The surface we are looking at is the end of a helix, the loop that leaves it, and a pair of strands alongside. It belongs to the large ribosomal subunit protein uL18 from Campylobacterales, and our binder is a nanobody.

Here is the target, possibly a single domain of the protein: MSGTAEKPRVSIFKSNKYISAQAINDVEGRTLAAVSSQTMGLGGNKEGAVKVAAEFASKLKAAGIETVVYDRNGYLYHGVVAAFADALRENGIKL

And here is the starting nanobody: EVQLVESGGGLVQAGGSLRLSCAASGRTSSLYLMGWFRQAPGKERTFVARIKLSNGSTYYADSVKGRFTISRDNAKNTVYLQMNSLKPEDTAIYYCAALDRGATNLDFQYWGQGTQVTVSS

Nothing here is measured in a lab: every structure and outcome is a computer prediction. Numbering runs sequentially along each chain, with no antibody scheme.

At the outset, the nanobody's CDR1 and CDR2 loops and framework Phe47 cover the target from Lys61 to Glu66, while CDR3 reaches the strand carrying Arg30, Leu32 and Ala33. We compare each variant with the best design so far, the template, which changes only when a variant beats it.

## Variant 1: K52R and G102K

We begin with K52R in CDR2 and G102K in CDR3, a pair predicted to impair binding. The binder's Lys52 lies against target Gly64 and hydrogen bonds to its backbone, while Gly102 has no steady partner. The variant cannot be placed reliably on the target, and we cannot say which mutation is responsible.

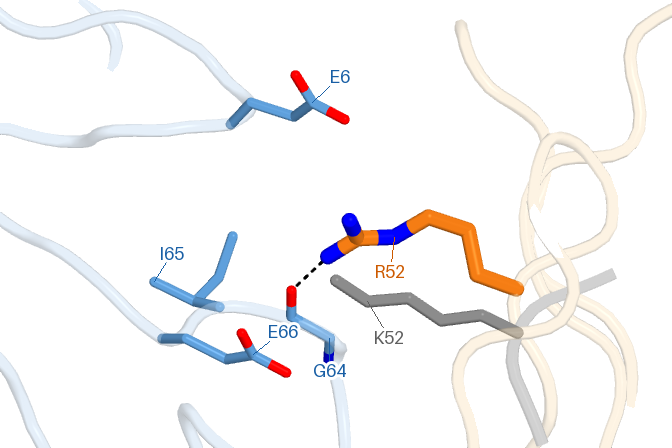
K52R near target Gly64 and Glu66, with the old side chain gray, the new one orange and target residues blue. Here and below, any dashes link polar atoms that lie close in one sampled model; the description keeps to bonds found in a majority of the models.

## Variant 2: L99R

L99R, in CDR3, is predicted to be strongly beneficial. The leucine only grazes target Ala63, whereas arginine rests against it and hydrogen bonds to its backbone. The binder's Leu106 also picks up target Leu60. Helix ends like this one expose carbonyl oxygens, which probably suit a long hydrogen bond donor. This becomes the template.

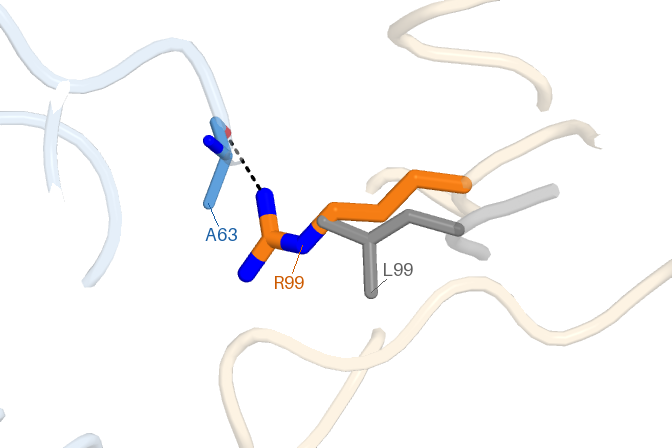
L99R beside target Ala63.

## Variant 3: Y59Q

In CDR2, Y59Q is expected to hurt badly. Tyrosine spans target Lys61 and Ala62, but glutamine keeps only Lys61. A flexible polar chain seems a poor substitute for a broad ring against this helix.

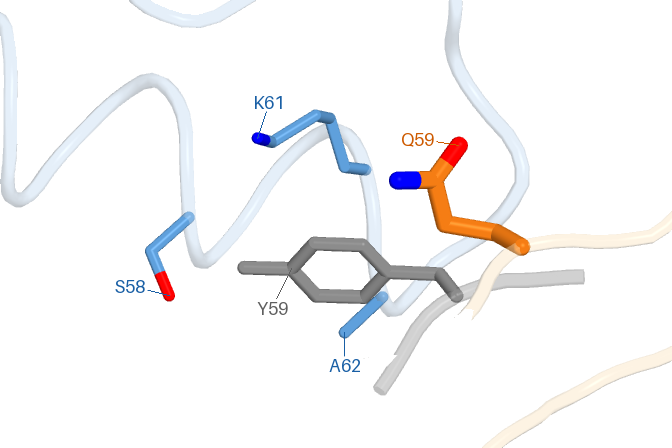
Y59Q with target Ser58, Lys61 and Ala62.

## Variant 4: T104D and F108Y

Together, the CDR3 mutations T104D and F108Y are predicted to improve binding. Aspartate keeps threonine's contact with target Arg30, and its negative charge adds a salt bridge. Where phenylalanine hardly reaches target Ala62, tyrosine, with its extra hydroxyl, hydrogen bonds to the backbone. The binder's Leu106 also gains contact with target Ile65. Either mutation could account for the gain, and both join Arg99 in the template.

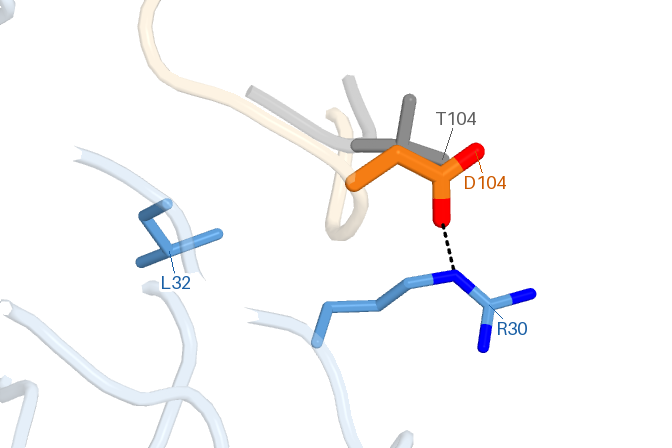
T104D with target Arg30 and Leu32.

## Variant 5: G102R

Next is G102R in CDR3, predicted to be neutral. Glycine and arginine alike only brush target Ala5, so the added charge apparently finds no partner. The binder's Leu106 loses target Leu60 at no evident cost, and we keep the glycine.

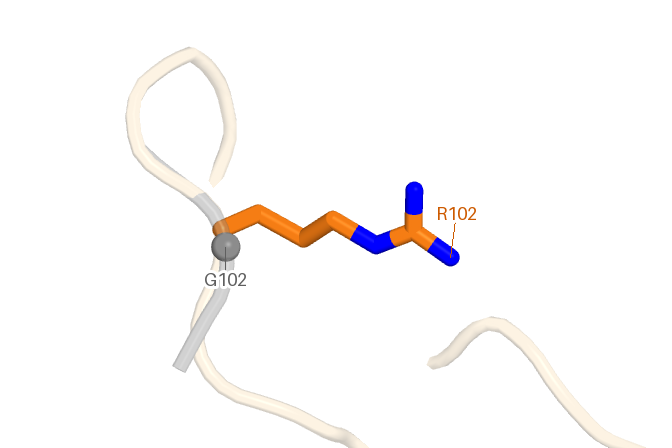
G102R, with no target residue near enough to draw.

## Variant 6: Y59L

With Y59L, we expect a weaker binder. Like glutamine, leucine holds target Lys61 and loses Ala62, while the binder's Leu106 trades target Ile65 for Lys59. The penalty is milder than with glutamine, but hydrophobicity alone does not appear to replace the ring.

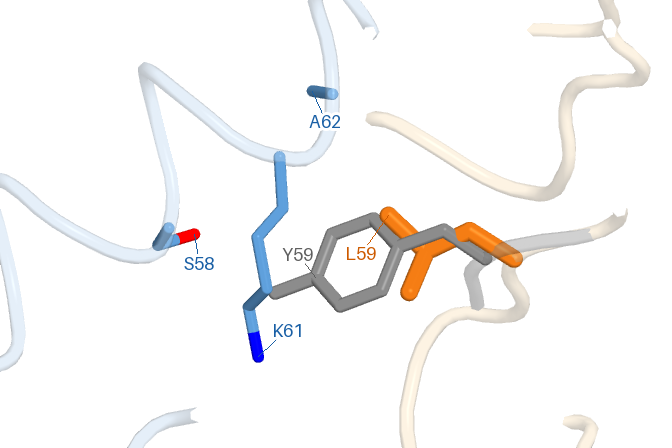
Y59L against target Ser58, Lys61 and Ala62.

## Variant 7: S57N and N105Y

Combining S57N in CDR2 with N105Y in CDR3 is predicted to be deleterious. Position 57 stays at the fringe of target Glu66. Tyr105 exchanges a glancing contact with target Leu32 for a hydrogen bond to Arg30, but its neighbour Leu106 loses target Ile65. That loss may outweigh the new bond, though we cannot separate the two mutations.

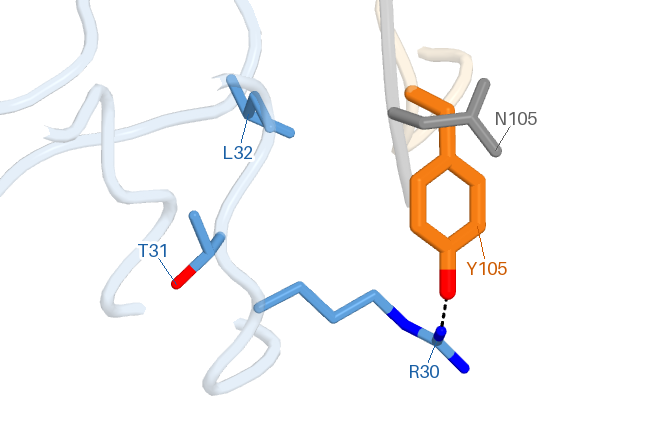
N105Y with target Arg30, Thr31 and Leu32.

## Variant 8: Y59V and L106M

Y59V with L106M is predicted to impair binding severely. In the template, Tyr59 covers the helix, and Leu106 nestles among target Leu32, Ala33, Leu60, Ala63 and Ile65. Both packing sites may be disturbed, but there is no dependable model of this complex to tell us.

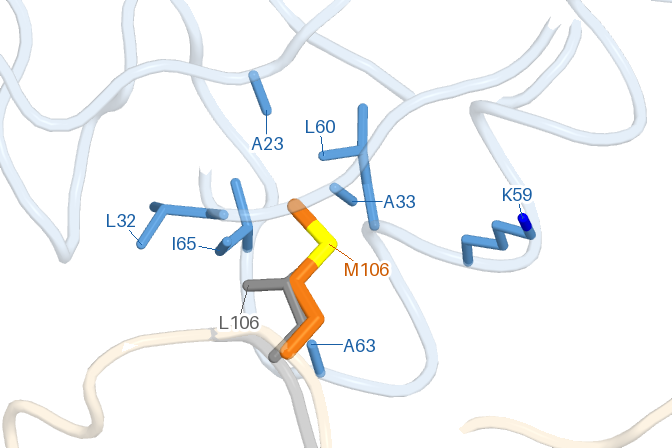
L106M among target Leu32, Ala33, Leu60, Ala63 and Ile65.

## Variant 9: Y59T

Y59T on its own is expected to give a much weaker binder. Threonine retains target Lys61 without Ala62, and the binder's Tyr32 loses its packing against target Gly64. Glutamine, leucine and threonine all give up Ala62, suggesting that tyrosine's reach across both residues matters.

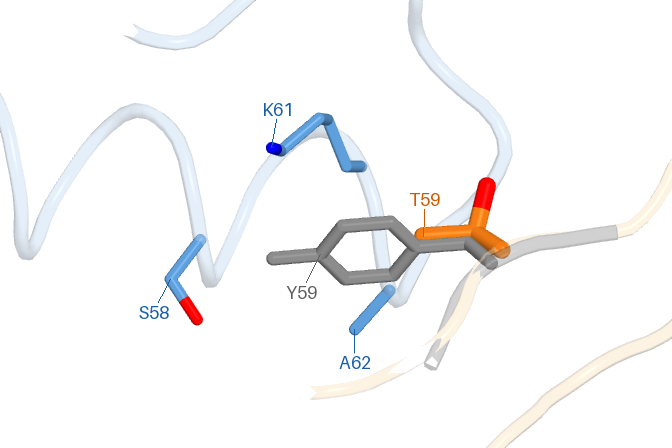
Y59T beside target Ser58, Lys61 and Ala62.

## Variant 10: L33T and A103Y

For L33T in CDR1 with A103Y in CDR3, the prediction is essentially no change. Thr33 swaps leucine's packing against target Ala63 and Gly64 for a hydrogen bond to the Ala63 backbone. Tyr103 keeps alanine's contacts with target Asn25 and Glu28 and adds Ala5, while the binder's Leu106 loses target Ile65. Gains and losses may cancel, and neither mutation is kept.

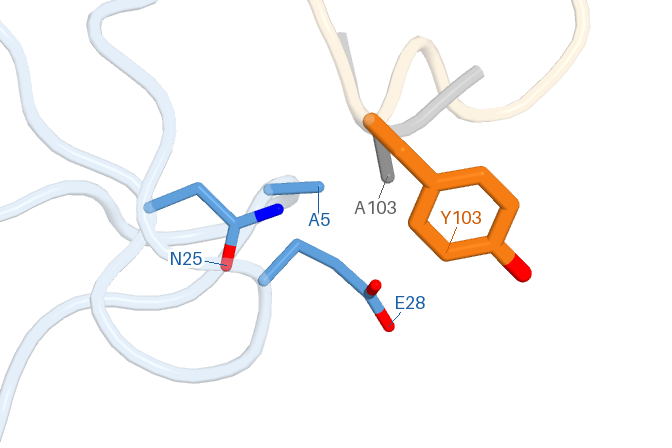
A103Y with target Ala5, Asn25 and Glu28.

## Variant 11: K52L and R99I

Now take K52L and R99I, together predicted to be highly deleterious. In the template, Lys52 hydrogen bonds to target Gly64 and Arg99 leans on Ala63. Shorter hydrocarbon side chains cannot donate hydrogen bonds to this exposed backbone. That is a plausible cause, but the variant's placement is too uncertain to check it.

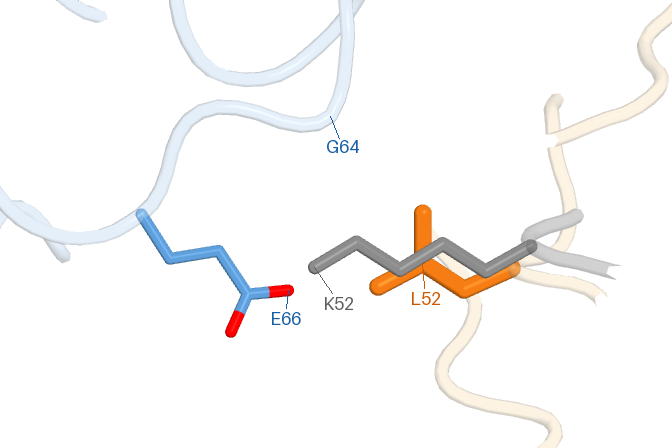
K52L near target Gly64 and Glu66.

## Variant 12: R50K and N105I

R50K in CDR2, paired with N105I, is expected to hurt greatly. The binder's Arg50 hydrogen bonds to the backbone of target Lys61, contacts Ala62 and forms a salt bridge with Glu66, whereas Asn105 merely skims target Leu32. Lysine keeps the charge but perhaps cannot do all of arginine's jobs. With two mutations and no reliable binding geometry, that remains a guess.

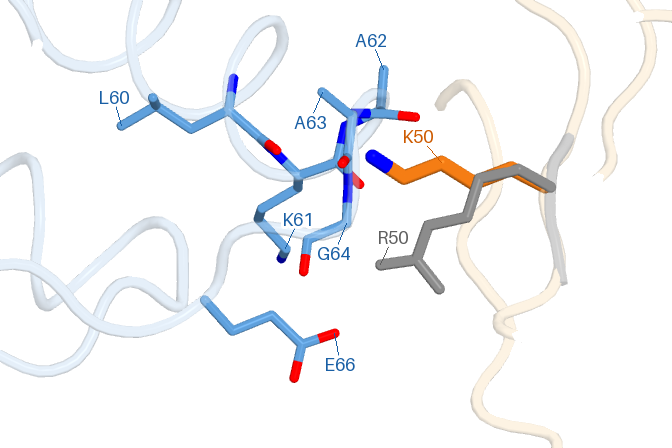
R50K laid onto the template's pose, near target Lys61, Ala62 and Glu66.

## Variant 13: L106F

The CDR3 mutation L106F is predicted to impair binding sharply. Phenylalanine keeps all of leucine's hydrophobic partners and even adds target Ala23, so the contacts alone do not explain the drop. Possibly the rigid ring fits poorly between strand and helix.

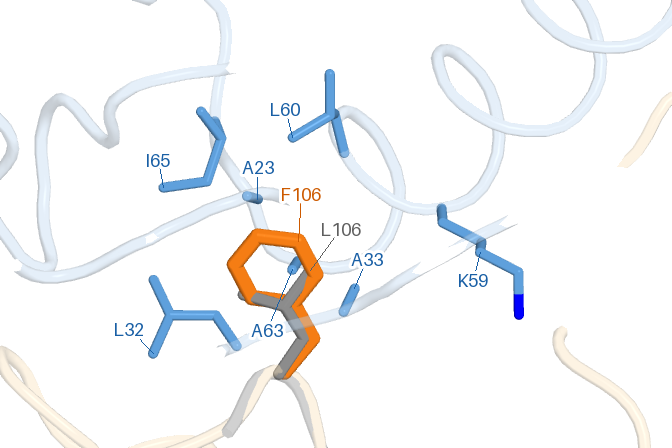
L106F among target Ala23, Leu32, Ala33, Leu60, Ala63 and Ile65.

## Variant 14: L33I

Back in CDR1, L33I is expected to hurt. Isoleucine holds target Ala63 but lets go of Gly64. The binder's Tyr32 also stops packing against Gly64, and Leu106 exchanges target Ile65 for Lys59. Branching closer to the backbone may alter how CDR1 sits on the target loop.

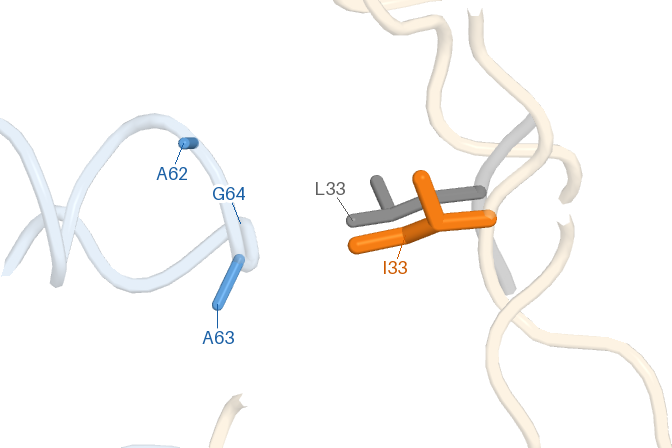
L33I with target Ala62, Ala63 and Gly64.

## Variant 15: L33F and D104E

L33F plus D104E makes a far weaker binder, by prediction. Both retain their contacts: Phe33 with target Ala63 and Gly64, and Glu104 with Arg30, salt bridge included. The binder's Asn105 even settles against target Leu32. However, its Tyr32 and Lys52 lose their hydrogen bonds to target Gly64, and Tyr32 its packing there. The bulkier ring might displace these neighbours, although Glu104 could also contribute.

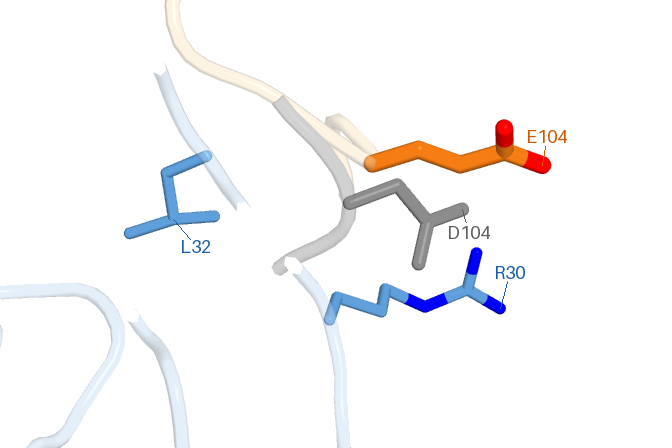
D104E beside target Arg30 and Leu32.

## Variant 16: K52Y

K52Y, in CDR2, is predicted to be strongly deleterious. Tyrosine preserves lysine's packing and hydrogen bond at target Gly64, so its own contacts offer no explanation. Elsewhere, the binder's Tyr32 loses packing against Gly64, and Leu106 swaps target Ile65 for Lys59. Added bulk or lost charge may be responsible.

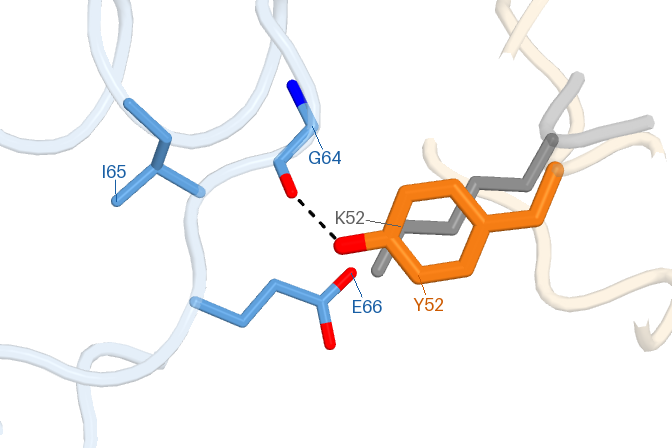
K52Y with target Gly64, Ile65 and Glu66.

## What this target wants

The best design overall is variant 4, carrying L99R, T104D and F108Y: EVQLVESGGGLVQAGGSLRLSCAASGRTSSLYLMGWFRQAPGKERTFVARIKLSNGSTYYADSVKGRFTISRDNAKNTVYLQMNSLKPEDTAIYYCAARDRGADNLDYQYWGQGTQVTVSS

It is expected to be a much stronger binder than the starting nanobody, although its modelled interface is only moderately confident.

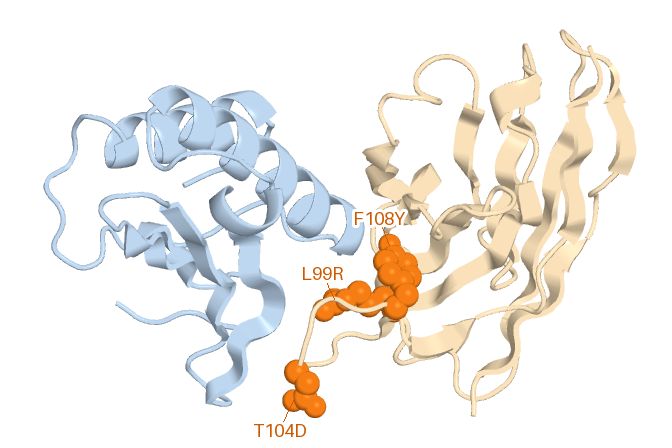
The final complex, with the target pale blue, the binder pale orange and the side chains of L99R, T104D and F108Y as orange spheres.

So what should we take away? The predictions favor hydrogen bond donors around the target's exposed backbone from Lys61 to Gly64, supplied by the binder's Tyr32, Arg50, Lys52 and Tyr108. Arginine at 99 is the one gain traced to a single mutation, though in the final model it rests against target Ala63 without its earlier hydrogen bond. Complementary charges flank this region, with binder Arg50 meeting target Glu66 and binder Asp104 meeting target Arg30.

The predictions also favor particular shapes on the binder: leucine at 106 for the hydrophobic patch between strand and helix, leucine at 33 against the loop, and tyrosine at 59 across the helix. Positions 102 and 103 appear more tolerant, with no gain seen. What they argue against is a smaller side chain at 59, an aromatic ring at 52 or 106, and changes that loosen the hold on target Gly64.